Tuning a helical minibinder against a Sphingobacterium WG repeat protein

The starting design was a 75-residue minibinder with three helices, set against a WG repeat-containing protein from Sphingobacterium.

Target sequence: MNTIIKTILSISFMLLTSYSIAQELSVVEANEKYAFENAQGKIVIQAEYDRAEDFSDDLALVMKNNKFGFIDKKGIVKIPLKYDNAESFYEGLAKVNQGAEFSELIGRLGGTWGLINKEGKVIIPIEYRGIDFIADGEILATKDKNGYIFNRKGKLIRINDFAKFAESDEFMD

Starting binder sequence: SKKEELIKLFHRLADDMLAQNLLDAKEIEKLKAKMDELVAGGATAEELKKYIRYVAKVSRKLERKKREREGRYRR

Modelled complex:
């Protein structure tokens, strides 16, 4: 066995090992609970959750007993199930909520919104009635009659006073 | 009463849709006017539930559109 063949086999083994660690998981429902299966259809994370979303940024949004949190691909809770509402991660940030109430008639309603990073650190305080991702990587957070514009690191850039727009002739037209 | 609770629930939904910028103030006013019309017309609790379910479905559709728009901005 020549050295080139042994080197190729060693490199292939390392690549295969790396691939087996980075598995692709999909949400599946069984008996009104949600689990995660691999590409071969094998359940890797057992059916424990009342709601679940597909992995995004290597974290999956899960809900149990009306509390939302996030798990990693090993099924380990990375962000505790303590939020009353939440959205999946997108580009390292997730919208989270405190104070929302569940109604069978309309779903989850109310509370205040903020943003967290993948470590669960609060980037935008959970104090806003609405959070919108807008152009140029900016974030609009709405509270009272103001629109607060943040960058993605949570730095306040500017404030729009909607009350002044409501009082102007341009708004009343 | 059951109708009073439904009316309160509707107003919370409408106010939340406004706060999340899903509809503007004029559109929210139209939703509220329809609720007022139903109540004044003697609508049953089941008829109020039907309207509230419709508005909730509209809210979910608008939330999905907002997320799609946000995806376009972040590309």
């Amino acid at each position: 066995m020549n050295t080139i063949i042994k080197t190729i086999l060693s490199i292939s083994f390392m690549l295969l090992t790396s691939y087996s660690i980075a598995q692709e998981l999909s949400v599946v429902e069984a008996n009104e609970k949600y689990a995660f299966e691999n590409a071969q259809g094998k359940i890797v994370i057992q059916a424990e959750y009342d709601r679940a979303e597909d992995f995004s940024d290597d974290l999956a949004l899960v809900m149990k007993n009306n509390k939302f949190g996030f798990i990693d691909k090993k099924g380990i809770v990375k962000i505790p199930l303590k939020y009353d509402n939440a959205e999946s991660f997108y580009e390292g940030l997730a919208k989270v909520n405190q104070g929302a109430e569940f109604s069978e008639l309309i779903g989850r309603l109310g509370g205040t919104w903020g943003l967290i990073n993948k470590e669960g650190k609060v980037i935008i305080p959970i104090e806003y009635r609405g959070i919108d991702f807008i152009a140029d990587g900016e974030i609009l957070a709405t509270k009272d009659k103001n629109g607060y514009i943040f960058n993605r690191k949570g730095k306040l850039i500017r404030i729009n006073d909607f009350a002044k727009f409501a009082e102007s002739d341009e708004f009343m037209d | 009463s059951k109708k009073e609770e439904l009316i309160k629930l509707f107003h919370r939904l409408a106010d939340d849709m406004l706060a999340q910028n899903l509809l503007d103030a004029k559109e929210i006013e139209k939703l509220k006017a329809k609720m007022d019309e139903l109540v004044a017309g003697g609508a049953t609790a089941e008829e109020l539930k039907k309207y509230i379910r419709y508005v909730a479905k509209v809210s979910r559709k608008l939330e999905r559109k907002k997320r799609e728009r946000e995806g376009r901005y972040r590309r």

Nothing was measured in a lab: every structure and every effect described here was a computed prediction.

The binder's Leu9 and Leu13 in helix 1, with Ile52, Arg53 and Ala56 in helix 3, gathered around a hydrophobic patch formed by target Leu105, Ile106 and Leu109. Beside it, binder Arg12 made a salt bridge with target Glu101. Farther along helix 3, Lys66 and Glu70 paired with target Asp132 and Lys95, respectively, and the tail residue Arg74 rested on target Tyr90 and Glu91. Each mutant of the binder was built from the best design so far, called the reference, and compared with it.

1. The mutation p.Glu70Ser shortened a helix 3 residue that paired with target Lys95, lay against Phe133 and hydrogen-bonded to its backbone. It was predicted to impair binding. The mutant could not be placed on the target with confidence. Glutamate's contacts probably outweighed the cost of sitting near the target's acidic Glu87 and Asp132.

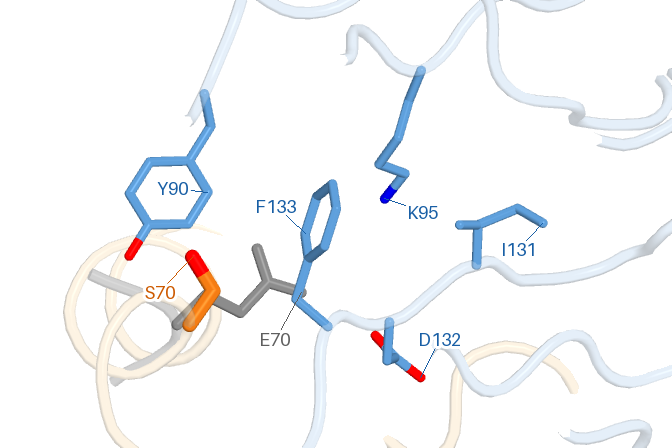
The site of p.Glu70Ser, with the old side chain in gray, the new one in orange and target residues, including Lys95, Asp132 and Phe133, in blue. In every panel, a dashed line is a polar contact in that particular model; the text counts only contacts that most of the models share.

2. Also in helix 3, p.Arg67Trp and p.Glu70Gln replaced an arginine that grazed target Glu87 and the glutamate that paired with target Lys95. Together they were predicted to impair binding, and no reliable pose emerged. Glutamine keeps glutamate's shape without its charge, so losing the salt bridge was a plausible cause, though the bulky tryptophan may have contributed.

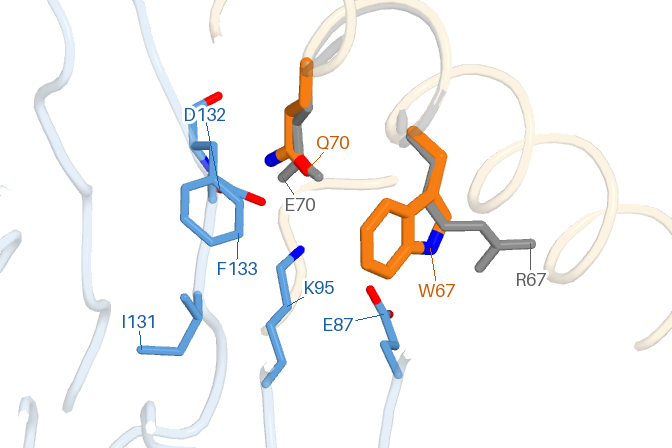
The mutations p.Arg67Trp and p.Glu70Gln, laid onto the earlier pose near target Glu87, Lys95 and Phe133.

3. With p.Ala56Tyr, an aromatic side chain replaced the helix 3 methyl group that sat against target Ile106. This was predicted to impair binding severely. The binder's position became uncertain, suggesting that there was too little room for a ring between the helix and the hydrophobic patch.

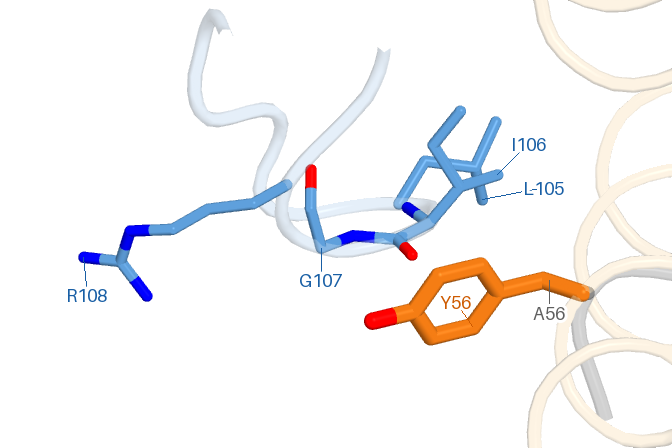
The mutation p.Ala56Tyr, laid onto the earlier pose beside target Leu105 and Ile106.

4. This mutant combined p.Leu13Trp, p.Lys66Ala and p.Glu70Lys. Leu13 had touched target Ile106 and Leu109, while Lys66 and Glu70 had formed salt bridges with target Asp132 and Lys95. The set was predicted to impair binding and gave no dependable model of the complex. Either crowding at the patch or the removal of complementary charges could have been responsible.

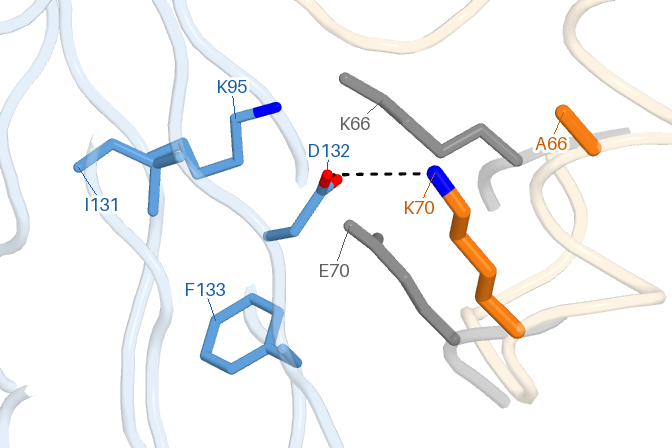
The mutations p.Lys66Ala and p.Glu70Lys near target Lys95, Asp132 and Phe133.

5. The conservative p.Lys49Arg altered a helix 3 lysine that only brushed target Leu105. Predicted binding was essentially unchanged, and the mutation was not kept. Arginine settled against Leu105, and the backbone of binder Gly71 gained a hydrogen bond to target Tyr90, but these contacts brought no clear benefit.

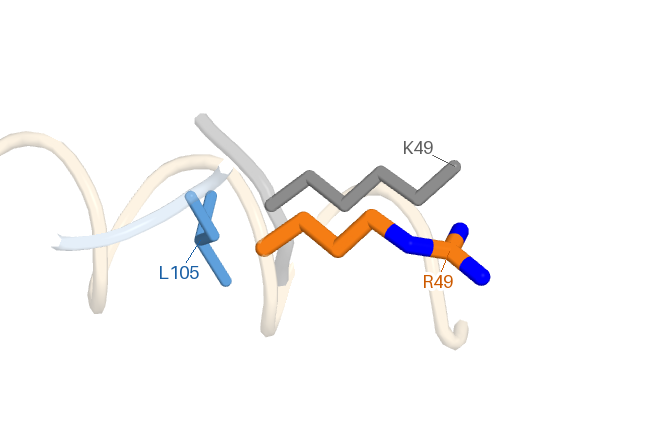
The mutation p.Lys49Arg beside target Leu105.

6. In the loop after helix 1, p.Asn21Gln lengthened a residue in light contact with target Asp132, Leu140 and Thr142. It was predicted to impair binding. No trustworthy pose remained to inspect. Since both side chains end in an amide, the extra methylene may have pushed that group beyond where it fitted.

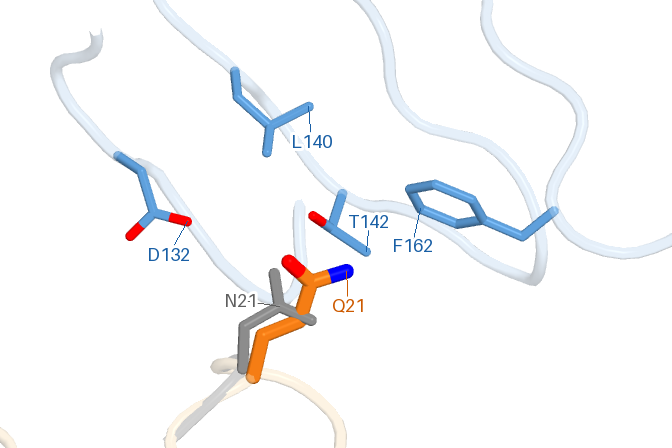
The mutation p.Asn21Gln, laid onto the earlier pose near target Asp132, Leu140 and Thr142.

7. The pair p.Ala56Met and p.Arg74Val changed the alanine facing target Ile106 and the tail arginine lying on target Tyr90 and Glu91. Binding was predicted to be greatly impaired, with no convincing placement of the binder. Bulk at position 56 was again a suspect, but this mutant could not separate it from the shorter tail side chain.

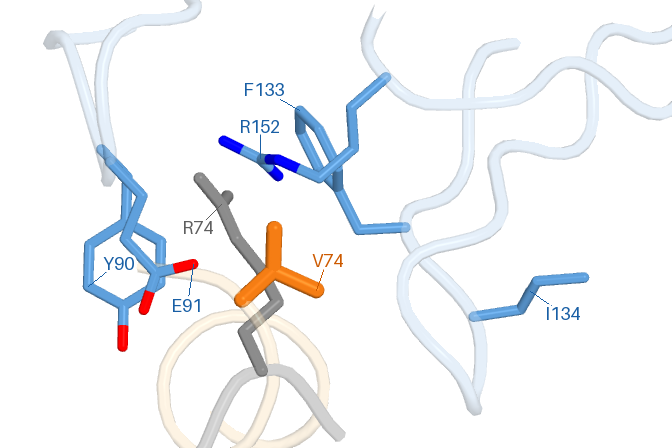
The mutation p.Arg74Val, laid onto the earlier pose near target Tyr90, Glu91 and Phe133.

8. Helix 1 received p.Leu9Val, p.Arg12Ile and p.Leu13Ile. Between them, the leucines had covered target Leu105, Ile106 and Leu109, and the arginine had paired with target Glu101. The combination was predicted to impair binding sharply, leaving the pose unresolved. All the new residues are beta-branched, which tends to suit helices less well, and altered packing or the missing charge may have added to the cost.

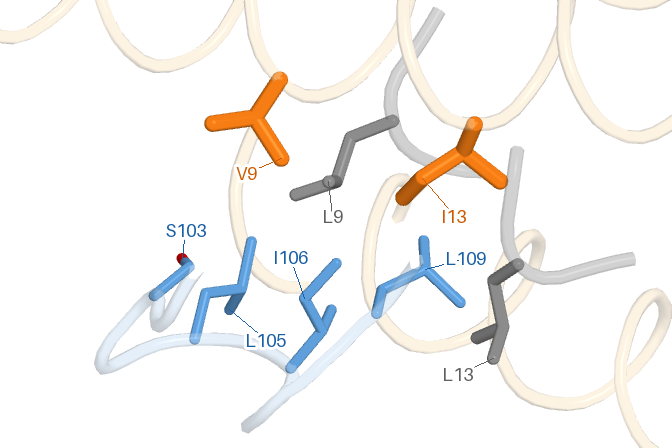
The mutations p.Leu9Val and p.Leu13Ile beside target Leu105, Ile106 and Leu109.

9. The mutation p.Asp24Thr changed a loop residue just before helix 2 that had no consistent contact with the target. It was predicted to improve binding, and this mutant became the reference. Threonine lay against target Ser168 and Asp169. That stretch of the target is rich in acidic residues, so a neutral side chain probably approached it more easily than aspartate could.

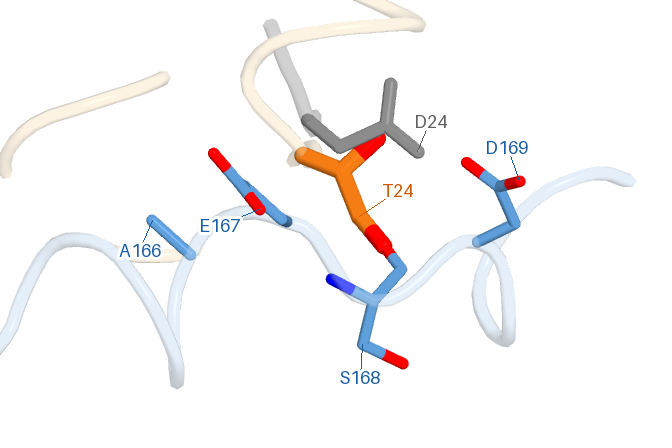
The mutation p.Asp24Thr beside target Ala166, Glu167, Ser168 and Asp169.

10. Next came p.Ala19Asn in helix 1, with p.Ala25Glu and p.Glu27Ala in helix 2. Ala19 had touched target Arg129 and made a backbone hydrogen bond to target Thr142. Ala25 had skimmed target Ala166, and Glu27 had just reached target Asp169 and Phe171. The trio was predicted to improve binding and was carried forward. Asn19 stayed on Arg129 without the Thr142 bond, Glu25 formed a salt bridge with target Lys145, and Ala27 nestled against Asp169 and Phe171. Binder Leu31 and Val58 also met Phe171, while binder Thr24 hydrogen-bonded to Asp169. Removing a negative charge at position 27 may have let the target's acidic end draw closer, though no mutation was tested alone.

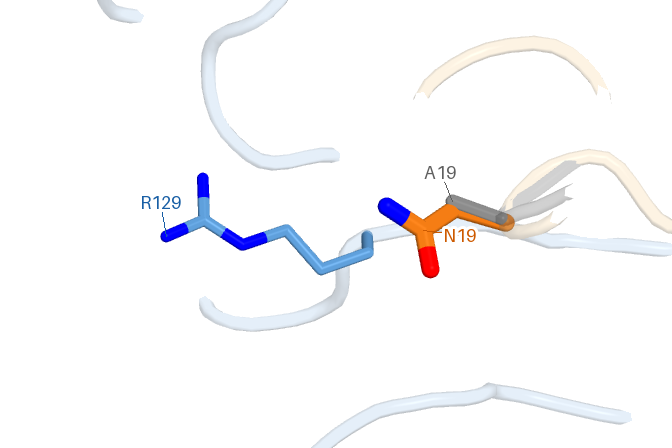
The mutation p.Ala19Asn beside target Arg129.

11. The mutations p.Asn19Ala, p.Leu22Pro and p.Leu23Phe reworked the end of helix 1 and the following loop. Asn19 had rested on target Arg129, Leu22 had grazed target Ala166 through Ser168, and Leu23 had contacted target Phe171. They were predicted to impair binding. In a shifted pose, Ala19 still touched Arg129, Pro22 met target Thr142 and Phe162, and Phe23 met target Phe165. Binder Asp16 gained a salt bridge with Arg129, but binder Asn21 and Thr24 lost their hydrogen bonds to target Asp132 and Asp169, and binder Leu31 left Phe171. The new contacts apparently did not repay those losses.

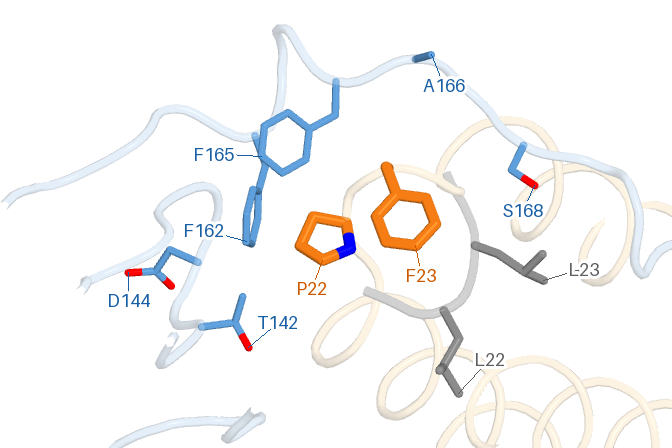
The mutations p.Leu22Pro and p.Leu23Phe near target Thr142, Phe162 and Phe165, with the old binder laid onto the new pose.

12. Here p.Leu9Phe enlarged a helix 1 residue lying on target Leu105 and Ile106, while p.Arg67Gly removed a helix 3 side chain that faintly touched target Glu87. The prediction was for strongly impaired binding, with no reliable arrangement of the two proteins. Phenylalanine may have crowded the patch, glycine may have loosened the helix, or both.

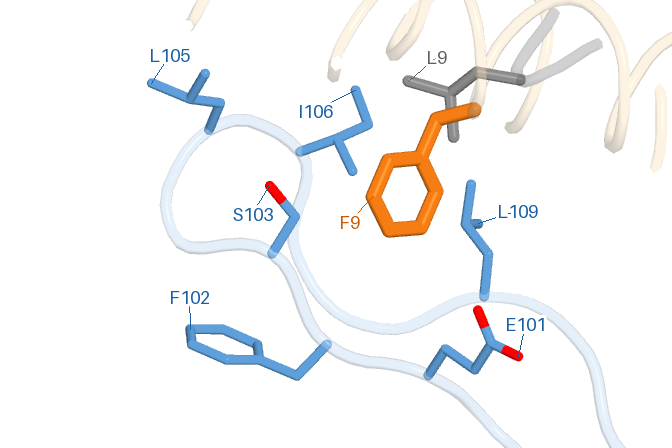
The mutation p.Leu9Phe near target Leu105, Ile106 and Leu109.

13. This mutant joined p.Leu13His in helix 1 to p.Ala45Glu in helix 3. Leu13 had sat against target Ile106 and Leu109, whereas Ala45 had no lasting target contact. The pair was predicted to improve binding greatly and entered the reference. His13 kept the Ile106 contact, binder Leu9 picked up Leu109, and binder Asp15 and Asp16 both formed salt bridges with target Arg129. Binder Arg72 lost its contacts with target Glu87 and Tyr90, along with its proximity to the like-charged target Lys95. Histidine may have let helix 1 sit more favorably. Glu45 made no steady contact, but an indirect contribution could not be excluded.

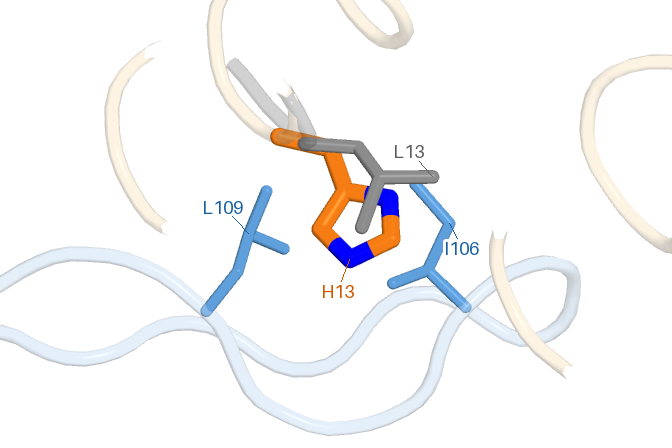
The mutation p.Leu13His beside target Ile106 and Leu109.

14. With p.Glu70Trp, a large aromatic residue replaced the helix 3 glutamate that engaged target Lys95 and Phe133. It was predicted to impair binding. Trp70 kept the packing and hydrogen bond with Phe133 and added a backbone hydrogen bond to target Tyr90, and the binder gained contacts with target Glu167 and Ser168. The Lys95 salt bridge was gone, however. Every mutant lacking the negative charge here fared worse, suggesting that this pairing mattered more than added contact.

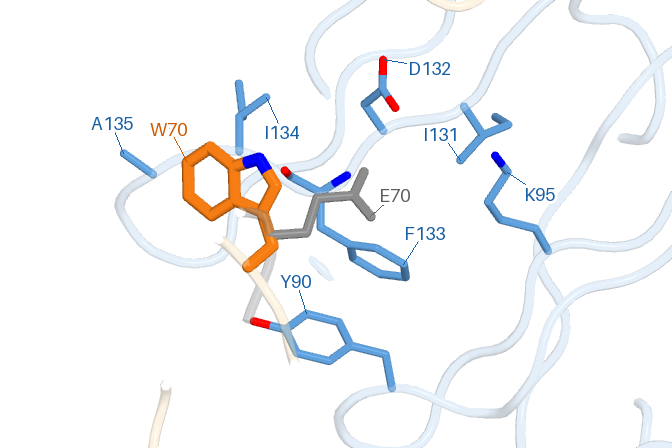
The mutation p.Glu70Trp near target Tyr90, Lys95 and Phe133.

15. The mutation p.Ala56Met was now made alone, at the helix 3 position facing target Ile106. It was predicted to impair binding heavily. Methionine still touched Ile106, and binder His13 and Tyr54 gained contacts with target Leu109 and Phe171. Meanwhile, binder Leu9, Thr24 and Ala27 lost theirs with target Leu109, Ala166 and Phe171, respectively. As with tyrosine, a larger side chain probably disturbed how the binder was seated.

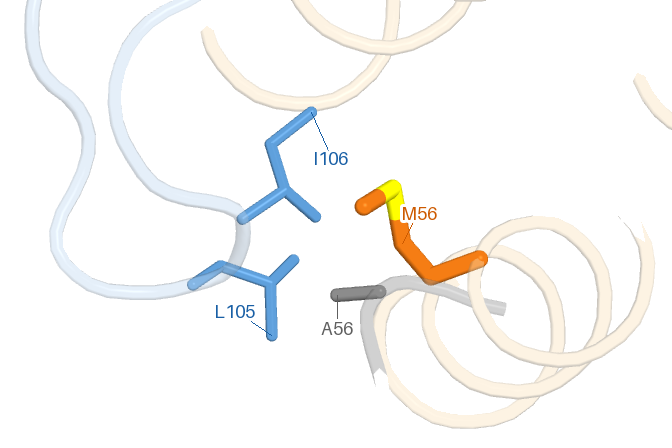
The mutation p.Ala56Met beside target Leu105 and Ile106.

16. Near the end of helix 3, p.Gly71Ile added a side chain to a residue whose backbone hydrogen-bonded to target Tyr90. Binding was predicted to stay about the same, so the reference kept glycine. Isoleucine preserved the bond and leaned on the Tyr90 ring, but extra packing there seemed to be worth little.

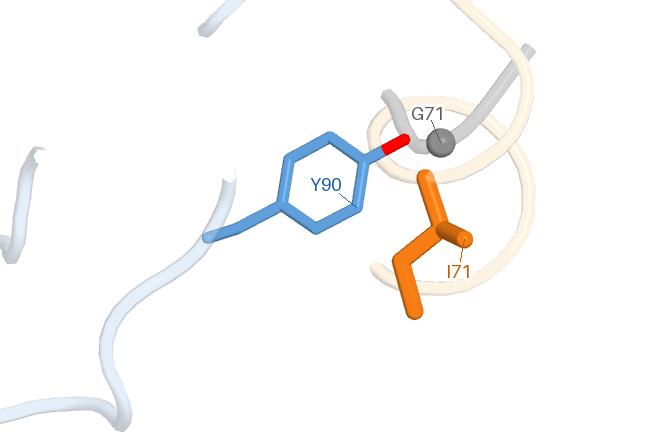
The mutation p.Gly71Ile beside target Tyr90.

17. In the tail, p.Arg74Lys replaced an arginine that lay on target Tyr90, Glu91 and Phe133, hydrogen-bonded to the Tyr90 backbone and paired with Glu91, close to the like-charged target Arg152. The swap had little predicted effect on binding and was not adopted. Lysine held no steady contact, and binder Ala27 and Tyr73 slipped off target Asp169 and Ile134. In possible compensation, binder Arg72 engaged target Glu87 and Tyr90, and the backbone of binder Glu70 bonded to Tyr90.

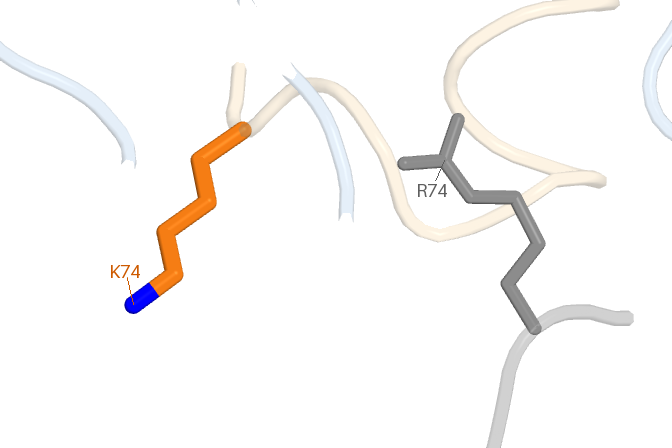
The mutation p.Arg74Lys, with the old binder laid onto the new pose.

The best design overall was mutant 13, which carried p.Leu13His, p.Ala19Asn, p.Asp24Thr, p.Ala25Glu, p.Glu27Ala and p.Ala45Glu. Together these were predicted to improve binding greatly over the start, and the interface was modelled with confidence.

Final binder sequence: SKKEELIKLFHRHADDMLNQNLLTEKAIEKLKAKMDELVAGGATEEELKKYIRYVAKVSRKLERKKREREGRYRR

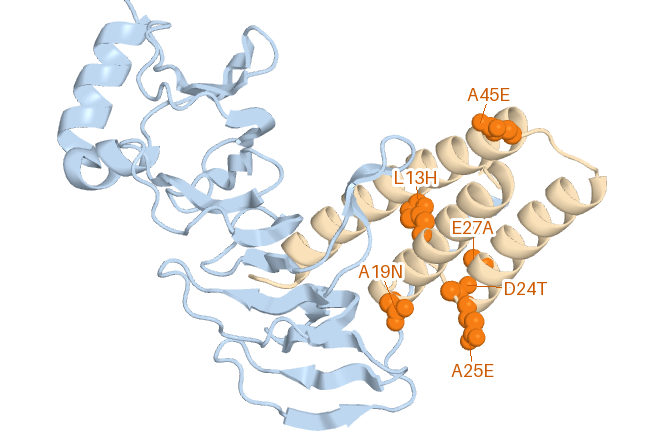
The whole final complex, with the target in pale blue, the binder in pale orange and side chains that differ from the start as orange spheres.

At the target's Leu105, Ile106 and Leu109, the predictions favored a close fit, supplied by binder Leu9, His13, Ile52 and a small Ala56. Bulk at position 56 was the clearest thing to avoid, and both combinations that replaced Leu9 also fared badly. Around this patch, the favored design offered complementary charges: Arg12 for target Glu101, and Asp15 and Asp16 for target Arg129.

Facing the target's acidic end, the predictions favored small neutral residues, Thr24 and Ala27, over acidic ones, with binder Leu23, Leu31 and Val58 providing a hydrophobic seat for target Phe171. They also favored keeping the short amide of binder Asn21 beside target Asp132 and Thr142, and the negative charge of binder Glu70 opposite target Lys95. Binder positions 49, 71 and 74 tolerated the single swaps tried, but added contact was not in itself enough to improve predicted binding.